# Mutational analysis of a minibinder against an ASCH domain-containing protein

The target was an ASCH domain-containing protein from Actinomycetes.

Target sequence: MNTEETQVTDDQQPVEHSLTIRKPYYDLIASGNKTIEVRVGYPKIRKITTGDTLRITCGDDTLITRVTAVRQYESFSAMLDAEDPGAIGGPDMAHDELMAAIRDIYPREKEALGVFALHLALVETSG

Starting binder sequence: GPYNQYYEDVFDDVVDEVKKRGLEVTAENAYKVYKENDIYNIAGELSEEKFKEYIEEFLKEVQ

Predicted starting complex, target first:
Amino acid sequence: MNTEETQVTDDQQPVEHSLTIRKPYYDLIASGNKTIEVRVGYPKIRKITTGDTLRITCGDDTLITRVTAVRQYESFSAMLDAEDPGAIGGPDMAHDELMAAIRDIYPREKEALGVFALHLALVETSG
Amino acid sequence: GPYNQYYEDVFDDVVDEVKKRGLEVTAENAYKVYKENDIYNIAGELSEEKFKEYIEEFLKEVQ
């Protein structure tokens, strides 16, 4: 009589990923003002696909989001031509301000990893 | 800190792997993981000395 199986091949579980985000951007996601997270294509980022759960953490605080789109670009310039800077950095973020910050931070070689715009929808808010 | 803030994804990924292996989170163990995956080096990544300097600063800032 099998009351408990030793082989579990049953449920597809949603794939869950975790990303740490600094407090100002965490707050923007929590308020709904930031719906796009931008990263370069390191292995952790390349594993994220549409439909996955993305847990956003800041210290002890956690938000649960669903990835609604993953858009890849060959450069930050291409990404900012297509995406809303306000959805990335908040309503006061100007296009040129965001691009200047990116250029100041990234060596140009990092674009070879691919630029990823992760579109997010809040599922749950904590805090 | 002394490093580009977008290196945080590299550091997060590396630290996560160190923890998954059950190893102590140290600059030395992190560097071993970092060195194993060529994807981190495709874009001209850090020397051992700079990696350890930066990840130690990263660990202080997130802890």

All structures and binding outcomes described here were computed, and none was measured.

1. Introducing Y6R, E8K and D13Y was predicted to lower binding. These mutations in the binder's first helix removed two negative charges and added two positive ones. Neither the starting design nor the mutant could be placed reliably on the target, so no contacts explained the difference. The starting design remained the incumbent.

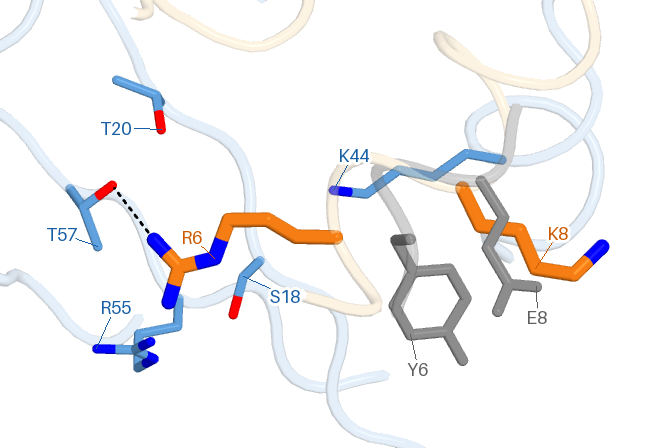
Y6R and E8K near target Ser18, Thr20 and Lys44, with the old binder laid onto the new pose, old side chains in gray, new ones in orange and target residues in blue. Only one of the repeated predictions is pictured each time, with dashes for its possible hydrogen bonds; the text counts only contacts that most of the models share.

2. Put simply, Y6L and V62T made the binder stick far more tightly in the model. A defined complex emerged, in which binder Leu6 lay against target Ile105, Tyr106, Pro107 and Lys110, while Thr62, in the binder's third helix, only grazed target Thr20. The fit of leucine to this largely nonpolar patch was the likelier cause, although neither mutation was tested alone. The mutant became the incumbent.

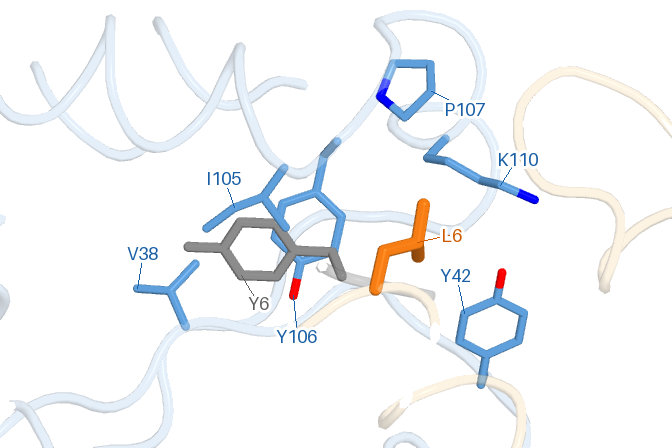
Y6L beside target Ile105, Tyr106, Pro107 and Lys110.

3. Grafting Q5I, D13A and N41Q onto the incumbent greatly loosened its predicted grip. In the binder's first helix, Gln5 had rested on target Ile105, and Asp13 had touched target Tyr42 and Pro43 while hydrogen bonding to the backbone of Lys44. The backbone of binder loop residue Asn41 had bonded to target Lys110. The mutant had no reliable placement and was discarded, with the loss of the aspartate's hydrogen bond one possible cause.

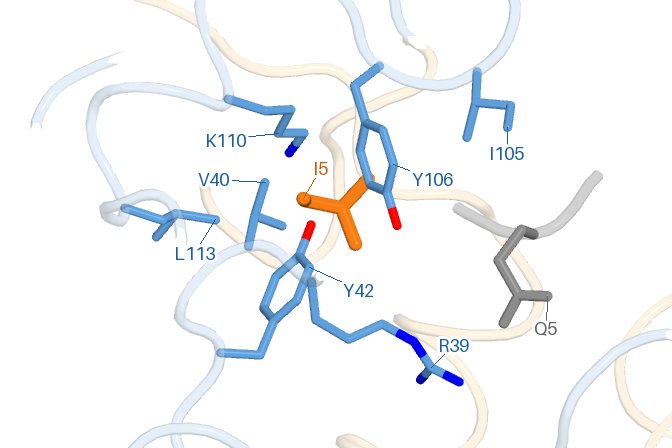
Q5I laid onto the earlier pose, with target Ile105, Tyr106 and Lys110.

4. Introducing E8M, D9E and D13S raised predicted binding. Binder Met8 exchanged a salt bridge with target Arg22 for packing against Thr20, Ile21 and Arg22. Binder Glu9 kept the aspartate's salt bridge to target Arg39 and hydrogen bond to Tyr106, though it approached the like-charged Glu37. Binder Ser13 retained only the contact with target Tyr42, and binder Leu6 and Ile39 also lost contacts. The methionine's nonpolar packing may have outweighed these costs, but its effect was not isolated. All three mutations were carried forward.

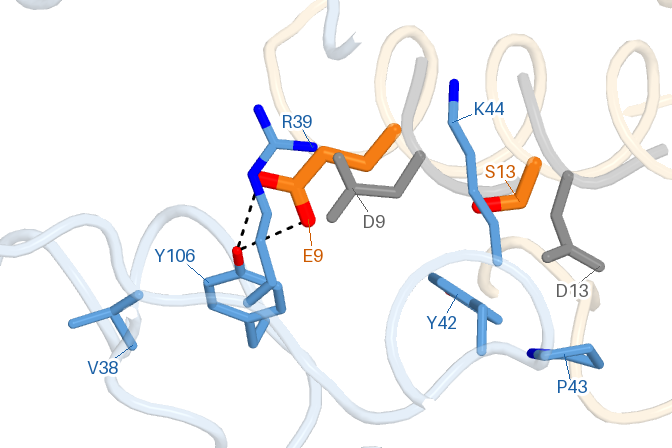
D9E and D13S with target Arg39, Tyr42, Lys44 and Tyr106.

5. Together, L6E, M8S and E9Q made the modelled binder stick far less tightly, and no credible complex remained. Binder Leu6 had lain on target Tyr106 and Pro107, binder Met8 on target Thr20 to Arg22, and binder Glu9 had paired with target Arg39. Making two hydrophobic side chains polar while neutralizing the acid probably removed several supports at once. The incumbent was retained.

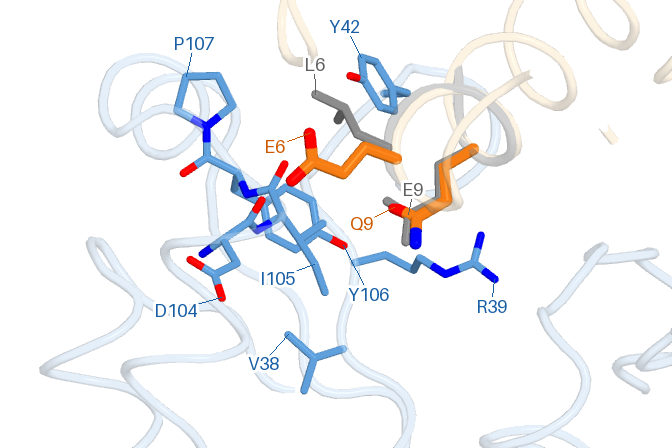
E9Q and L6E laid onto the earlier pose, with target Arg39, Tyr106 and Pro107.

6. Grafting E9R and Y40M onto the incumbent sharply weakened its computed grip. Binder Glu9 had bonded to target Arg39 and Tyr106, and binder loop residue Tyr40 had leaned on target Tyr42. An arginine facing target Arg39 would be expected to turn attraction into repulsion, although the lost aromatic ring may also have mattered. The mutant lacked a dependable binding position and was set aside.

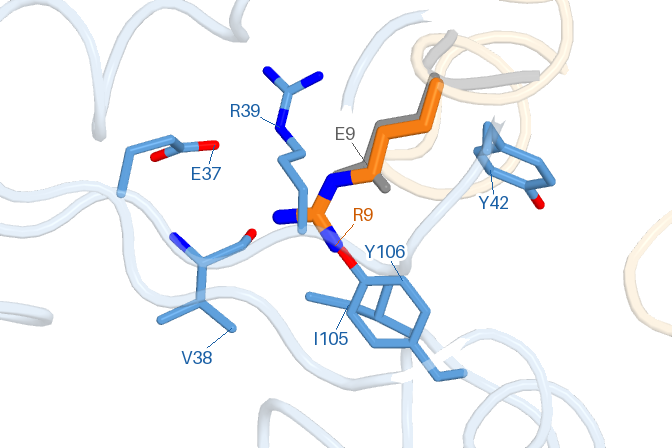
E9R laid onto the earlier pose, with target Glu37, Arg39 and Tyr106.

7. Introducing E9P, D16V and F58N was predicted to lower binding severely, leaving the binder's placement uncertain. Besides removing the acid that faced target Arg39, the mutations took away binder Asp16, which had formed a salt bridge with target Lys47, and third-helix Phe58, which had touched target Thr20. Proline, lacking a backbone amide hydrogen, may also have distorted the first helix. None was kept.

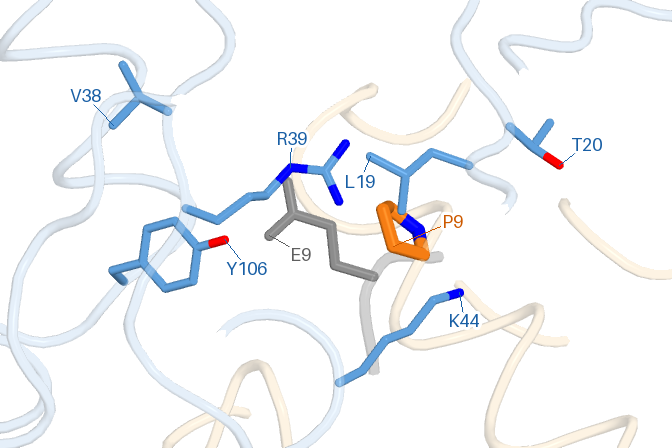
E9P with target Thr20, Arg39, Lys44 and Tyr106.

8. Put simply, E9A and D12E made the binder stick much less tightly in the prediction. Binder Asp12, in the first helix, had hydrogen bonded to the side chain and backbone of target Thr20 and paired with Lys44. Glutamate preserved that charge at a longer reach, while alanine could not replace the bonds of binder Glu9 to target Arg39 and Tyr106. Either change might explain the absence of a well-defined complex. The incumbent stood.

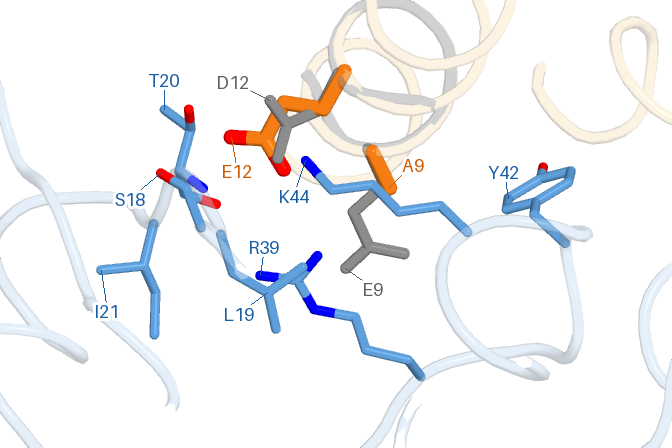
D12E and E9A laid onto the earlier pose, with target Thr20, Arg39 and Lys44.

9. Grafting L6F and V10K onto the incumbent greatly loosened its modelled grip. Binder Leu6 had contacted target Tyr106 and Pro107, and Val10, a helical turn away, had contacted target Tyr42. Phenylalanine may have been too bulky, as the original tyrosine perhaps was, and lysine brought charge to a nonpolar contact. The mutant could not be positioned with confidence and was dropped.

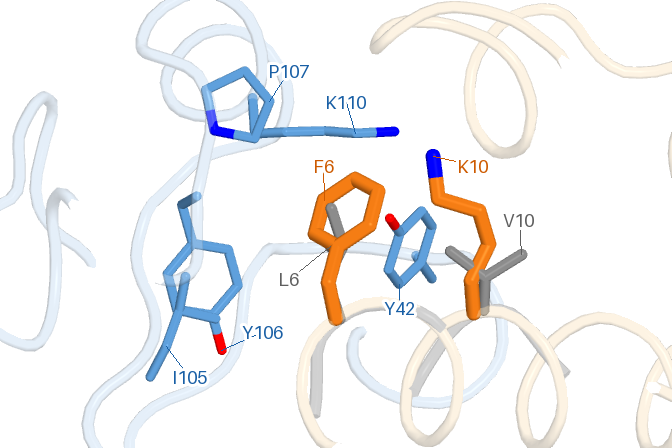
L6F and V10K laid onto the earlier pose, with target Tyr42, Tyr106 and Pro107.

10. Introducing M8S and N41W lowered predicted binding by a wide margin, and the binder shifted on the target. Binder Ser8 made no lasting contact where methionine had covered target Thr20, Ile21 and Arg22. Binder Trp41 merely brushed target Lys110, to which the asparagine's backbone had hydrogen bonded. Weaker attachment of both helix and loop plausibly contributed, and the incumbent was unchanged.

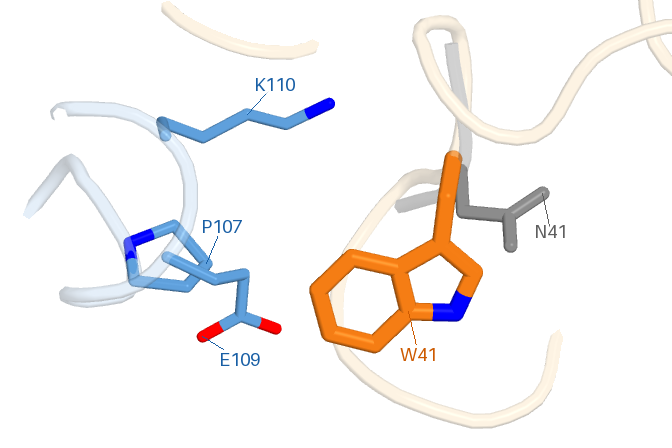
N41W with target Pro107, Glu109 and Lys110.

11. In combination, V10M and A43G made the modelled binder stick more tightly. Binder Met10 lay on target Tyr42, as valine had, and loop residue Gly43 lightly touched target Pro107 and Glu109, where alanine had made no stable contact. Binder Leu6 regained target Lys110, binder Glu9 reached target Tyr42 and left Glu37, and binder Ser13 bonded to the backbone of target Lys44. The backbones of binder Ile39 and Asn41 lost their bonds to target Lys110. The pattern suggested a better-seated helix, and both mutations were adopted.

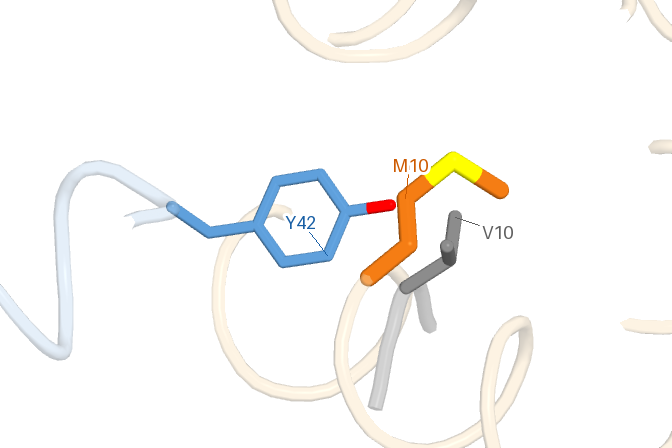
V10M beside target Tyr42.

12. Grafting E9W and D12T onto the incumbent drastically weakened its predicted hold, and no convincing bound arrangement was found. Binder Glu9 had sat among target Arg39, Tyr42 and Tyr106, and binder Asp12 between target Thr20 and Lys44. A bulky indole and a neutral, branched threonine were presumably poor substitutes for acids beside these basic residues. The mutant was rejected.

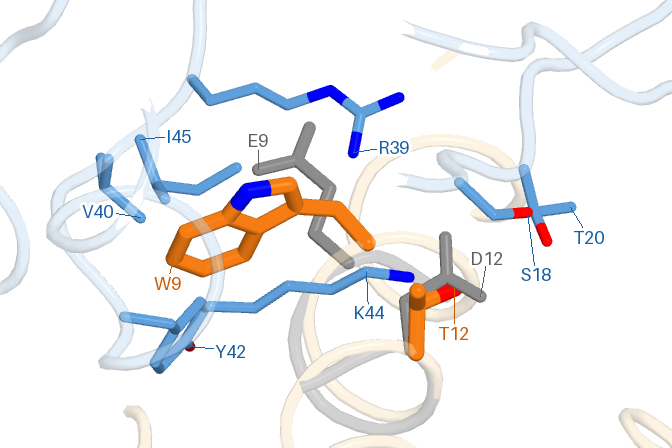
E9W and D12T laid onto the earlier pose, with target Thr20, Arg39, Tyr42 and Lys44.

13. Introducing D12Q, D16N and K20H was predicted to reduce binding greatly. Binder Asp12 had engaged target Thr20 and Lys44, and binder Asp16 had paired with target Lys47. Replacing binder Lys20 might have eased repulsion from that same lysine, yet the mutant had no trustworthy placement. Any relief was apparently outweighed by exchanging two acids for neutral amides, and the incumbent was kept.

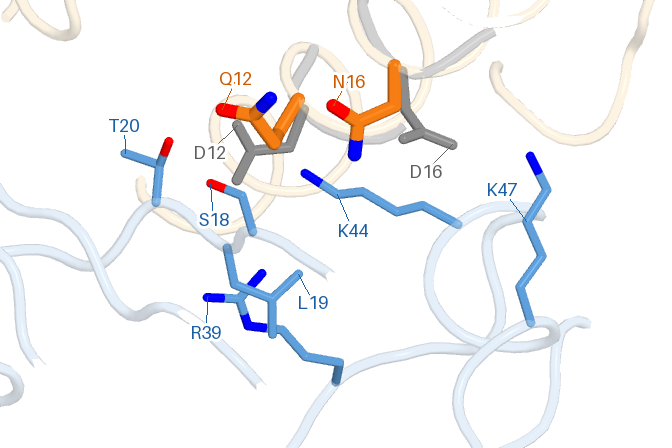
D12Q and D16N laid onto the earlier pose, with target Thr20, Lys44 and Lys47.

14. Put simply, E9D and S13D, both reversions to the starting residues, made the binder stick less tightly in the model. Binder Asp9 kept the contacts with target Arg39, Tyr42 and Tyr106, and binder Asp13 still bonded to the backbone of target Lys44, so local contacts did not explain the decline. The cost may have been indirect, since binder Glu17 lost its salt bridge to target Lys47 and binder Tyr40 left target Pro43. Neither reversion was retained.

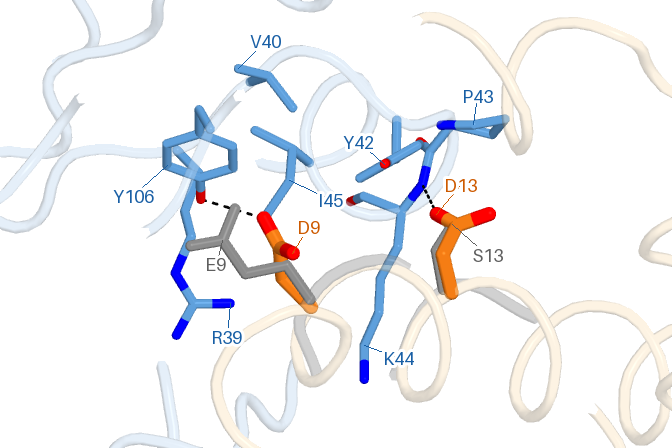
E9D and S13D with target Arg39, Tyr42, Lys44 and Tyr106.

15. Grafting E9K alone onto the incumbent greatly loosened its computed grip. The glutamate had nestled against target Arg39 and Tyr42 and hydrogen bonded to Tyr106, whereas lysine gave no reliable complex. This mutant isolated the importance of binder position 9, probably because lysine would repel target Arg39 and could not accept the tyrosine's hydrogen bond. The glutamate stayed.

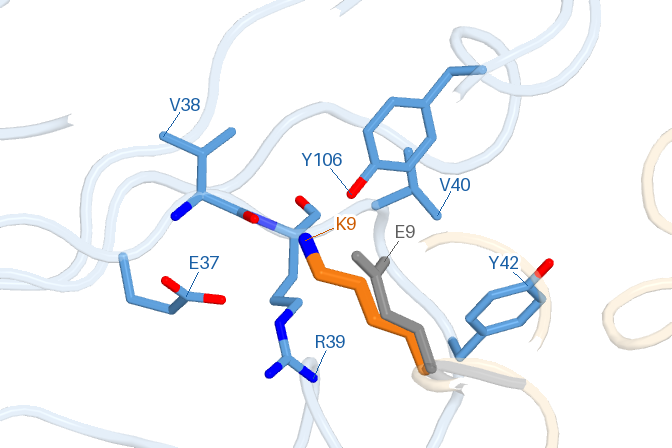
E9K laid onto the earlier pose, with target Arg39, Tyr42 and Tyr106.

16. Introducing I42V raised predicted binding. In the binder's loop, Ile42 had touched target Glu109 and Leu113, while the smaller valine touched only Leu113. Binder Leu6, Met8 and Tyr40 also lost packing against target Lys110, Arg22 and Tyr42, respectively. The gain belonged to this single mutation, although the contacts did not account for it, and the mutant became the incumbent.

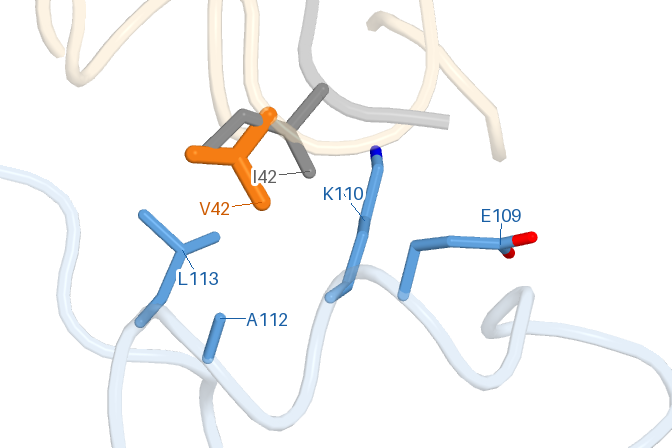
I42V with target Glu109 and Leu113.

17. Together, L6V, D12E and Y40D made the modelled binder stick far less tightly. It moved on the target, and binder Val6 met target Tyr42, Tyr106 and Lys110 but not Pro107. Binder Glu12 paired with target Arg39, where aspartate had paired with Lys44, and binder Asp40 paired with target Lys110, where tyrosine had rested on Pro43. Binder Ser13, Glu17 and Ile39 lost contacts with target Tyr42, Lys47 and Pro43, respectively. The new bonds apparently did not compensate for the displacement, and the mutant was discarded.

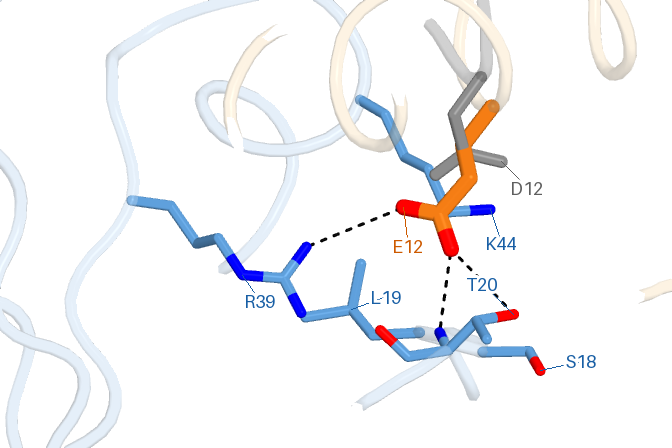
D12E with target Leu19, Thr20, Arg39 and Lys44.

18. Grafting N4T and E56S onto the incumbent left its predicted grip about the same. Binder position 4, just before the first helix, and position 56, in the third, made no persistent target contact before or after mutation, which probably explained their tolerance. The incumbent was retained.

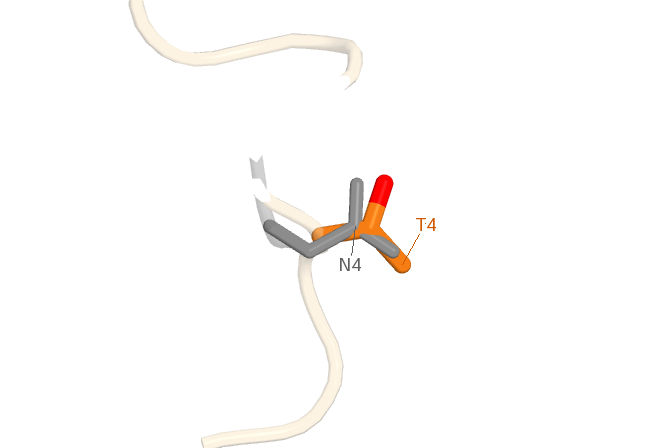
N4T, with no target residue close enough to be drawn.

The best design overall was mutant 16, which carried Y6L, E8M, D9E, V10M, D13S, I42V, A43G and V62T. It had a confidently modelled interface and was predicted to bind far better than the starting design.

Final binder sequence: GPYNQLYMEMFDSVVDEVKKRGLEVTAENAYKVYKENDIYNVGGELSEEKFKEYIEEFLKETQ

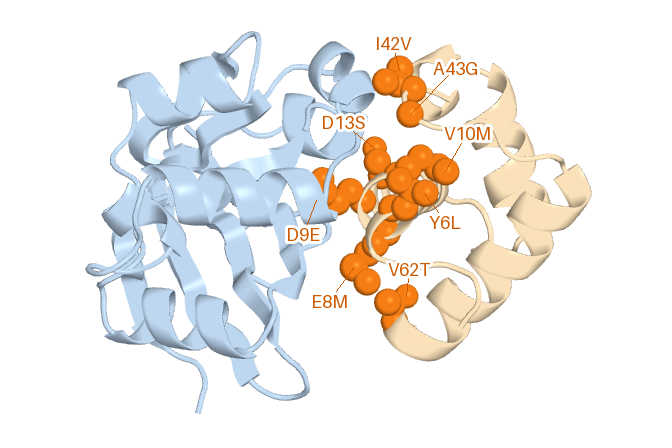
The whole final complex, with the target in pale blue, the binder in pale orange and side chains that differ from the start as orange spheres.

The predictions favored a binder whose first helix presented acids to the target's basic residues. The clearest requirement was a carboxylate at binder position 9, beside target Arg39 and hydrogen bonded to Tyr106, with glutamate present in the best designs. Binder Asp12 paired with target Lys44, and binder Asp16 and Glu17 with target Lys47. A small, polar serine at binder position 13 touched target Tyr42 and bonded to the backbone of Lys44.

Around these polar contacts, the predictions favored moderately sized aliphatic side chains: binder Leu6 on target Pro107, binder Met10 on target Tyr42, and valine rather than isoleucine at binder position 42, on target Leu113. Binder Ile39 and Tyr40 completed the loop's contact at target Pro43. Binder Met8 accompanied a gain but was not among the main final contacts. The changes to avoid were a positive or neutral residue at binder position 9, replacement of Asp12 even by glutamate, neutralization of Asp16, serine at position 8, and aromatic, charged or smaller substitutes for Leu6. Apart from E9K, these cautions were inferred from mutants that carried several changes at once.